# Minibinder mutations at the surface of a NIPSNAP domain-containing protein

The target is a bacterial NIPSNAP domain-containing protein.

Target sequence: MIPRRRHMIVVRDVFQIEPEKMKQAKDEIKQHRQLTAPLGYRLARVMTDLSGDFYTLVFESEFASLADYEKALKNILADKGWQASYGRLRKMIRSGRREIYTVVD

Starting binder sequence: MDEIKRAAFLIKSNLVLDPTAKEKDLSEEELEAIARDILRIAREIGGNLPEGREEVRKKYASISPDFNVFDLAFSYLASQ

A model of the two together, with the target as the first chain:
């Protein structure tokens, strides 16, 4: 197997979405990903529960380093389009947690 | 001092991203004070250990109860 991503940081946001708002949350994702990608905050995967807790939405982002993550954060926090999109998303989120990992190659 | 400012930035940016946090407008001075306290806790505990992370989460739960806003700052400062 060829190693693909060594020394990367993975950021996972695990959200519990209000059940009645899950469709709206999924509809926002395309625009949200389009907004974050050019800012260096690429959502490599957006996932929902197949099993486990119902109404779970997971954002998974990848960064080459902590410094790249910090730069991406500065970019999105300054972007008004992102602020509006995330502002809509957060109204749909009941609870959530952020998990940050280093990749083992 | 660079590590305190870096940790304060990580706290601030994660707090802004916390969908359940009600207060997000901590000053730079307040954020740096939290970062210094996190460093103190990490040193007292003896490193990046579960007990220190949990102490930080409990102490600052009124700011952010469950988005793990302080975890990265703790791990970063505990490794310095």
């Amino acid at each position: 197997m060829i190693p693909r991503r060594r020394h990367m940081i993975v950021v996972r946001d695990v959200f519990q979405i209000e059940p009645e708002k899950m469709k709206q949350a999924k509809d926002e994702i395309k625009q949200h990903r389009q907004l974050t990608a050019p800012l260096g905050y690429r959502l490599a995967r957006v996932m929902t529960d197949l099993s486990g807790d119902f109404y779970t939405l997971v954002f998974e982002s990848e960064f080459a380093s902590l410094a790249d993550y910090e730069k991406a954060l500065k970019n999105i926090l300054a972007d008004k389009g992102w602020q509006a999109s995330y502002g809509r998303l957060r109204k749909m989120i009941r609870s959530g947690r952020r998990e940050i990992y280093t990749v083992v190659d | 001092m660079d590590e305190i400012k870096r940790a304060a930035f990580l706290i601030k940016s994660n707090l802004v991203l916390d969908p359940t946090a009600k207060e997000k407008d901590l000053s730079e001075e307040e954020l740096e004070a939290i970062a210094r306290d996190i460093l103190r806790i990490a040193r007292e505990i003896g490193g990046n250990l579960p007990e220190g992370r949990e102490e930080v989460r409990k102490k600052y739960a009124s700011i952010s109860p469950d988005f793990n806003v302080f975890d990265l700052a703790f791990s970063y400062l505990a490794s310095q």

All structures and effects described here are computational predictions, not measurements.

## The loop after helix 1 and the helical contacts

The K24E mutation reverses the charge of a binder loop lysine lying near the positively charged target R90. For this variant, predicted binding persists about unchanged. E24 forms a salt bridge with R90, but such a pair may be worth little if exposed to water. The starting design remains the incumbent.

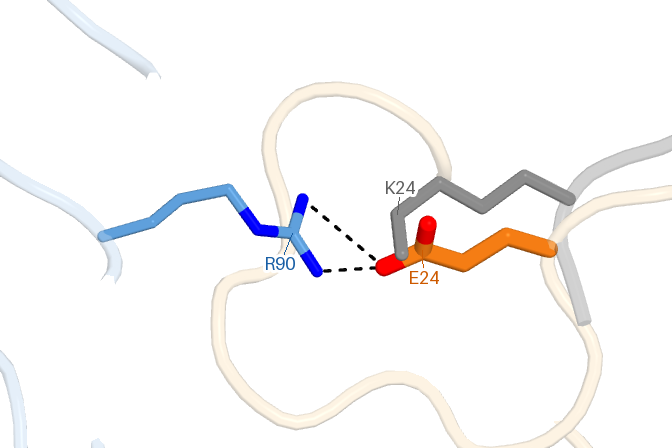
K24E beside target R90, with the old side chain in gray, the new one in orange and the target residue in blue. These views use one predicted model apiece and draw its polar contacts as dashes; only those that persist from model to model count as bonds in the text.

In R6Q/L10I/L72V, binder R6 packs against target L66 and forms a salt bridge with E70, binder L10 also touches E70, and binder L72 on helix 4 meets target Y69 and I100. From what the model says, the combination likely diminishes binding, and it is dropped. No reliable pose emerges. Losing a charge pair and reshaping two hydrophobic contacts could each contribute.

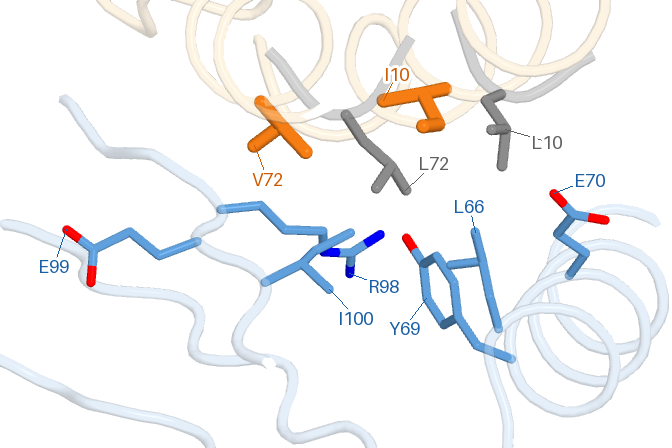
L72V and L10I with target L66, Y69, E70 and I100.

P19N replaces a binder loop proline resting against target F15 and I93. After this mutation, the predicted affinity is much lower. The binder cannot be placed with confidence; proline plausibly supplies both a rigid turn and a nonpolar surface that asparagine lacks.

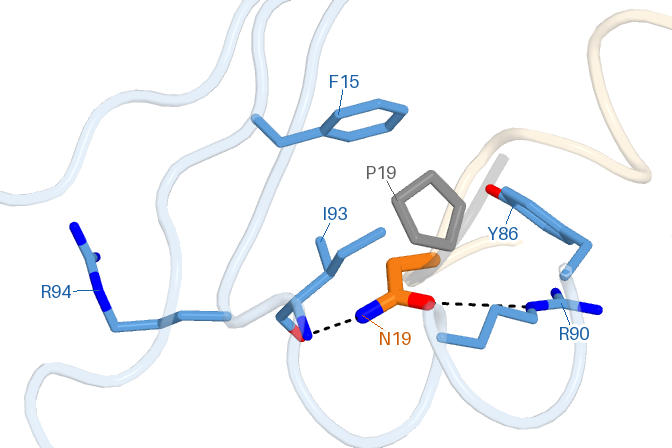
P19N with target F15, Y86, R90 and I93.

D18E lengthens the neighboring binder residue, which has a backbone hydrogen bond to target R90. In the model, binding essentially stays put, so the incumbent stands. The hydrogen bond survives, as expected for a contact that depends little on side-chain length.

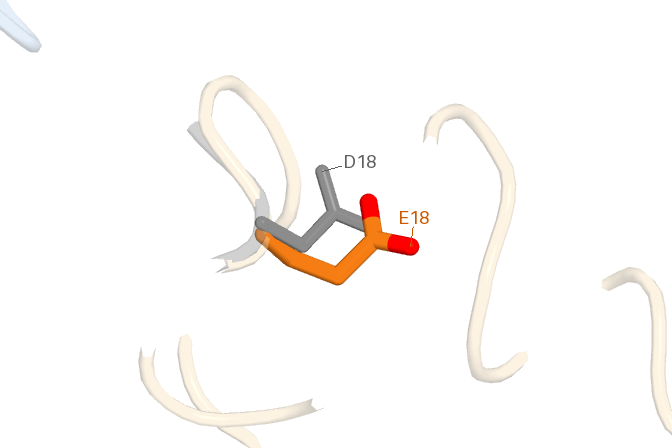
D18E, with no target residue near enough to be drawn.

## The end of helix 1

L17M alters a binder leucine that contacts target W82, Y86 and R98 and has a backbone hydrogen bond to Y86. For the L17M variant, binding is predicted to improve, and it becomes the incumbent. M17 keeps the hydrogen bond and trades packing against Y86 for contacts with target Y41 and I76. The longer, unbranched chain seems to reach further into this largely hydrophobic pocket.

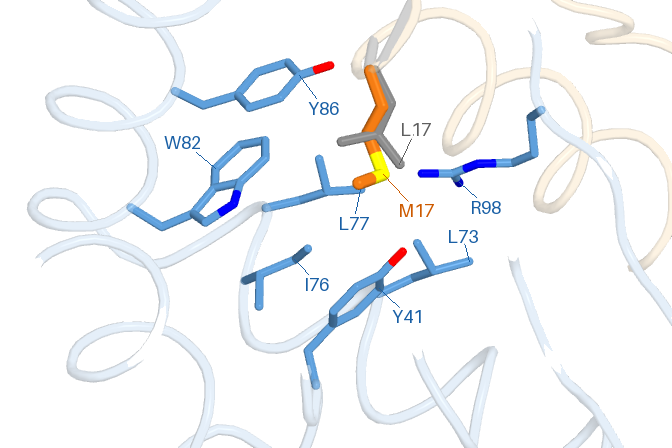
L17M among target Y41, I76, W82, Y86 and R98.

## The strand-facing loop and the face of helix 1

D66M changes a binder loop aspartate that only grazes G96 and R97 on a target strand. According to the model, it likely diminishes binding. M66 reaches target S95, but binder F67 and N68 lose their hydrogen bonds to the target R98 backbone, and binder P19 leaves target F15. The new contact apparently fails to repay these losses.

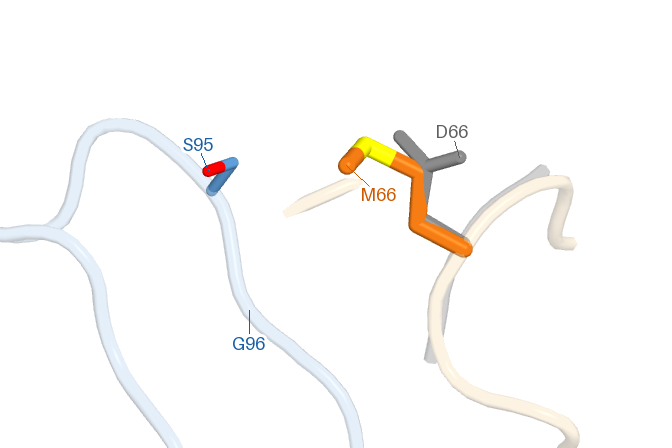
D66M beside target S95 and G96.

I45T/D66M/F67Y combines that mutation with changes at binder I45, which has no lasting target contact, and binder F67, which lies against target F15, G96, R97 and R98. After these mutations, the computed affinity is lower. Y67 hydrogen-bonds to target D13, while binder N68 again loses its bond to R98. Since D66M is unfavorable alone, the roles of the other two are unresolved.

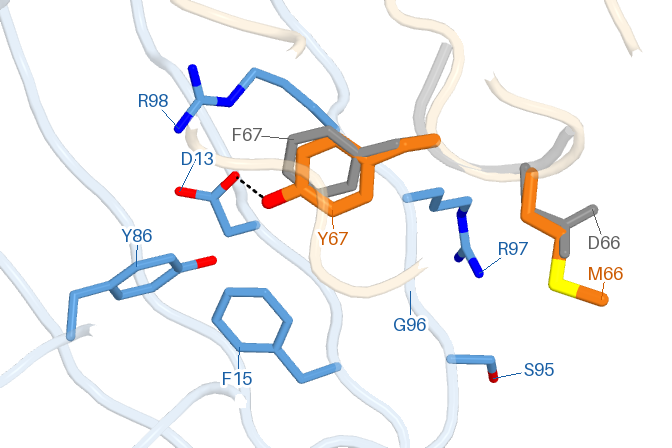
F67Y and D66M with target D13, F15 and S95 through R98.

S13W/M17I/D18Q alters binder S13, which touches target L73, together with the pocket residue M17 and with D18, now only brushing target R90. What happens to predicted binding is that it goes down sharply. No dependable pose is obtained. Tryptophan may crowd the helix face and isoleucine may lack methionine's reach, but neither effect is isolated.

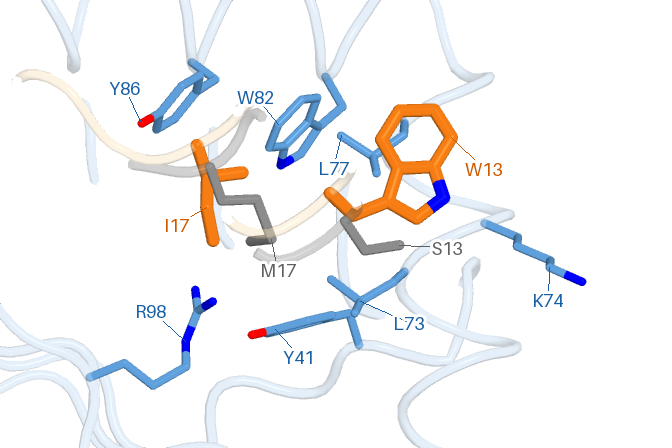
M17I and S13W with target Y41, L73, L77 and W82.

L10K puts a positive charge where binder L10 packs against target E70. For this variant, modelled binding deteriorates. K10 forms a salt bridge with E70, but binder R6 loses its own, and binder F9 parts from target L73. The lysine appears merely to displace an existing charge partner while disturbing the packing.

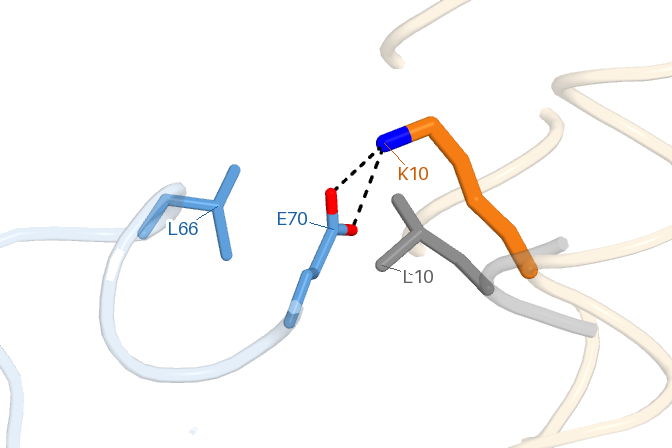
L10K with target L66 and E70.

In S13F/N14E/V16D, binder S13 touches target L73, binder N14 hydrogen-bonds to target R98, and binder V16 contacts target L77, with a backbone hydrogen bond to R90. The model indicates that binding likely diminishes greatly. The pose is uncertain, although bulk against L73 and a charge against nonpolar L77 are both plausible liabilities.

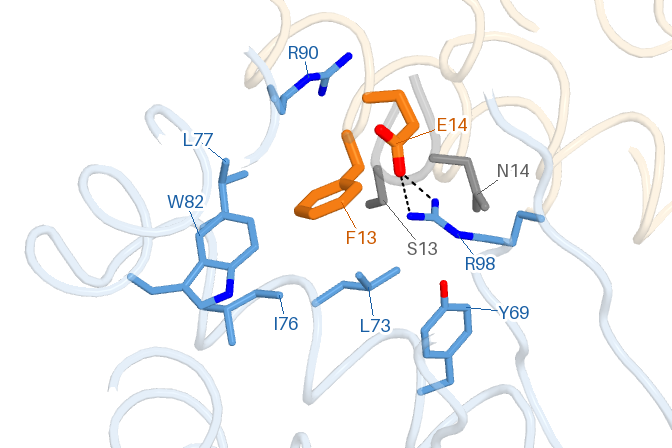
S13F and N14E with target Y69, L73, L77 and R98.

F67D removes the binder ring that covers target F15 and G96 through R98. After F67D, the expected affinity is far lower. D67 holds no stable target contact, and the helix 1 contacts rearrange, with binder M17 losing target Y41 and I76. This suggests that the ring helps seat the whole binder.

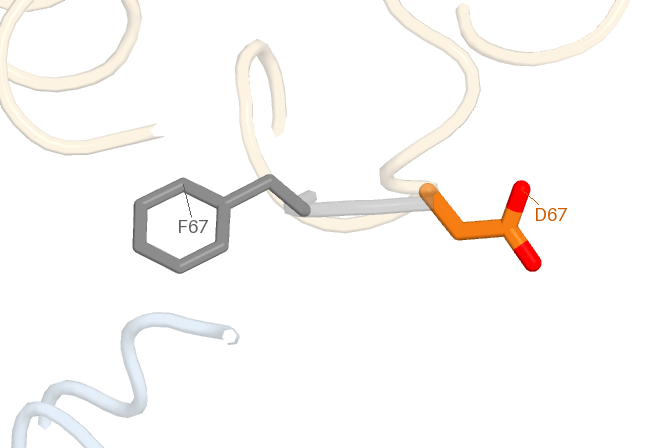
F67D with the old binder overlaid on the new pose and no target residue near enough to be drawn.

D66L places leucine at the binder position that skims target G96 and R97. With this mutation, predicted binding goes down. The leucine makes only glancing contact with the strand, and binder N68 loses its bond to the target R98 backbone, apparently without compensation.

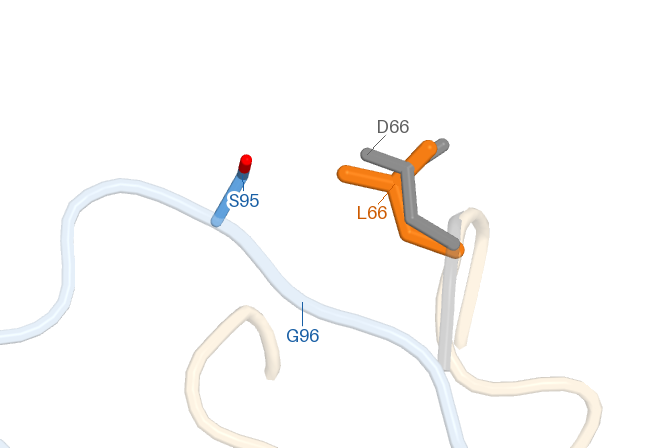
D66L beside target S95 and G96.

S13A/R40K/D66M, still built on the L17M incumbent, changes binder S13 against target L73, binder R40 on helix 2 without steady contact, and binder D66 beside the target strand. For this variant, computed binding improves, and all three mutations are carried forward. A13 keeps the L73 contact, and M66 now packs against target I93, S95 and G96, although the N68 bond is again lost. Alanine favors helices and may suit L73 better than serine does. Because D66M alone is unfavorable, the gain seems to need one or both of its partners, whose effects are not separated.

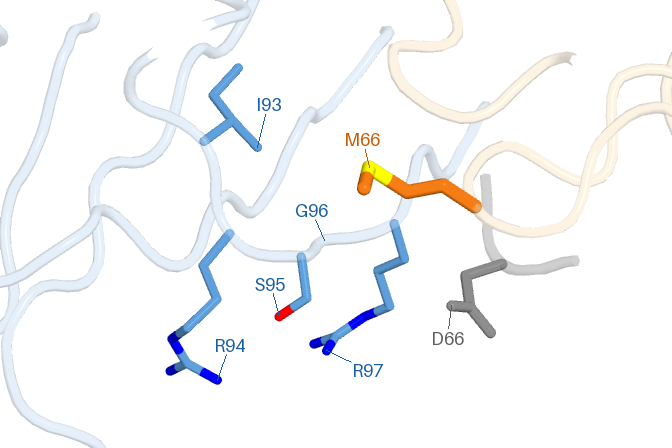
D66M with target I93, S95, G96 and R97.

A13I enlarges the binder residue facing target L73. From what the model says, it likely diminishes binding severely. No trustworthy pose results. Together with the tryptophan and phenylalanine variants, this suggests that position 13 has room only for a small side chain.

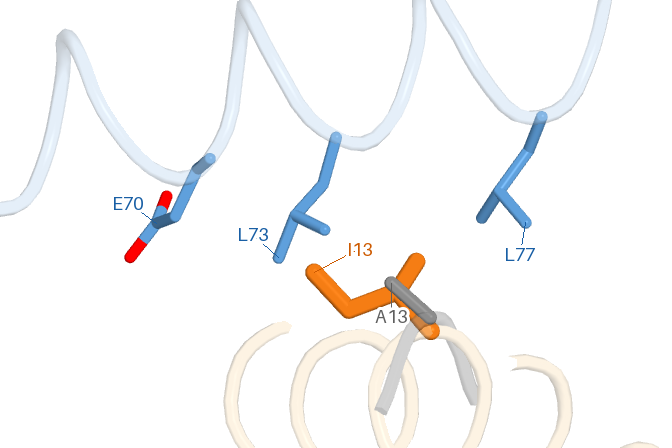
A13I with target E70, L73 and L77.

V16I adds one carbon to the binder valine that touches target L77 and has a backbone hydrogen bond to R90. After V16I, the predicted affinity is higher, making this variant the incumbent. I16 retains both interactions. No new partner explains the gain, though isoleucine may cover L77 more fully.

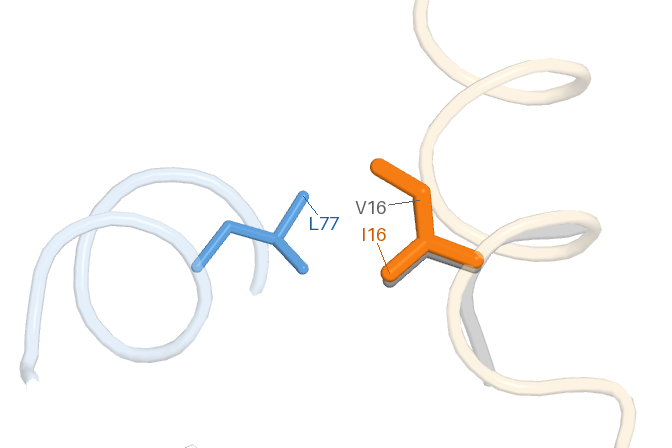
V16I against target L77.

F67Y, now on its own, adds a hydroxyl to the binder ring that contacts target F15 and R98 in the incumbent. What happens to modelled binding is that it falls steeply, and F67 is kept. Y67 gains hydrogen bonds to target D13 and the R98 backbone, while binder M66 loses target G96. These contacts do not readily explain so large a drop; the cost of taking the hydroxyl out of water is one possibility.

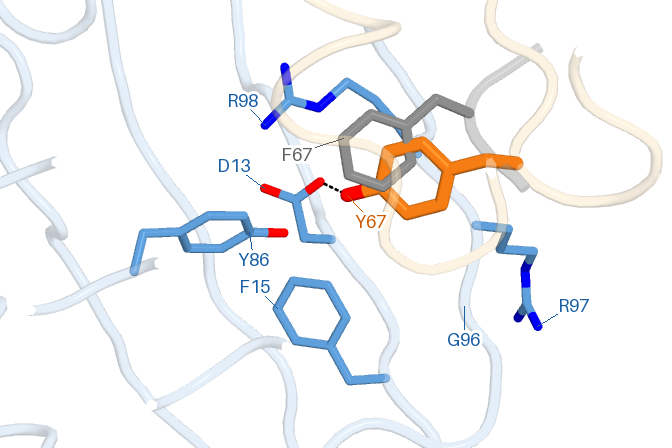
F67Y with target D13, F15, G96 and R98.

## The start of helix 4

V69P replaces a binder valine that makes no persistent contact with the target. For the V69P variant, binding is predicted to improve, and the mutation is retained. P69 has no steady contact either, but binder F67 now touches target D13 and binder P19 touches target R90. Proline often suits the start of a helix and may act indirectly by steadying the preceding loop.

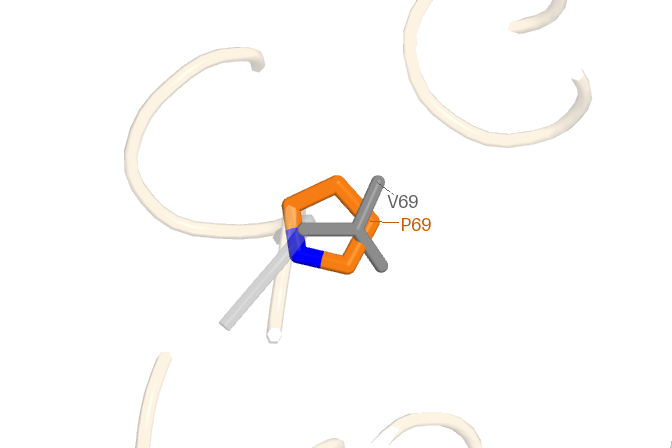
V69P, with no target residue close enough to be shown.

## The interface as a whole

The best design carries S13A/V16I/L17M/R40K/D66M/V69P. It is predicted to bind far better than the starting design, with a confidently modelled interface.

Final binder sequence: MDEIKRAAFLIKANLIMDPTAKEKDLSEEELEAIARDILKIAREIGGNLPEGREEVRKKYASISPMFNPFDLAFSYLASQ

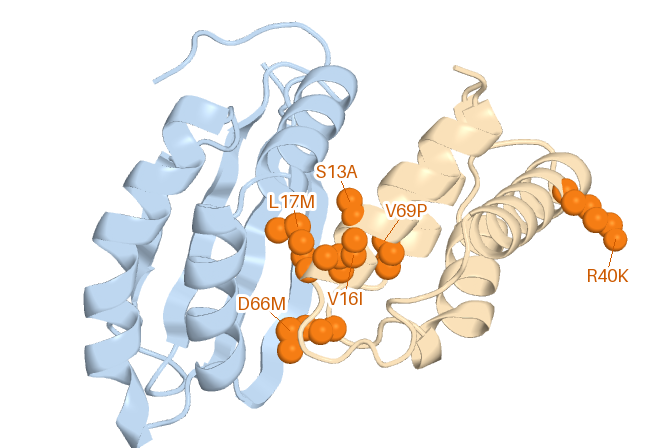
The final complex, with the target in pale blue, the binder in pale orange and side chains that differ from the start as orange spheres.

The predictions favor a largely nonpolar face on binder helix 1. F9 and L10 cover the target helix from L66 to L77, position 13 stays small against target L73, isoleucine at 16 meets target L77, and methionine at 17 reaches target Y41, I76 and W82. Polar contacts accompany this face: binder R6 pairs with target E70, and binder N14 hydrogen-bonds to target Y69 and R98.

Beyond that helix, the predictions favor proline at binder positions 19 and 69, and phenylalanine at 67 against target F15 and R98. Binder L72 adds a nonpolar contact with target I100. Methionine at binder position 66 packs along the target strand, but is supported only in the company of S13A/R40K.

They disfavor bulk at binder position 13, lysine at 10, asparagine at 19, and aspartate or tyrosine at 67. An added salt bridge or hydrogen bond is a poor guide on this surface, since K24E, L10K and F67Y each create one without improving predicted binding.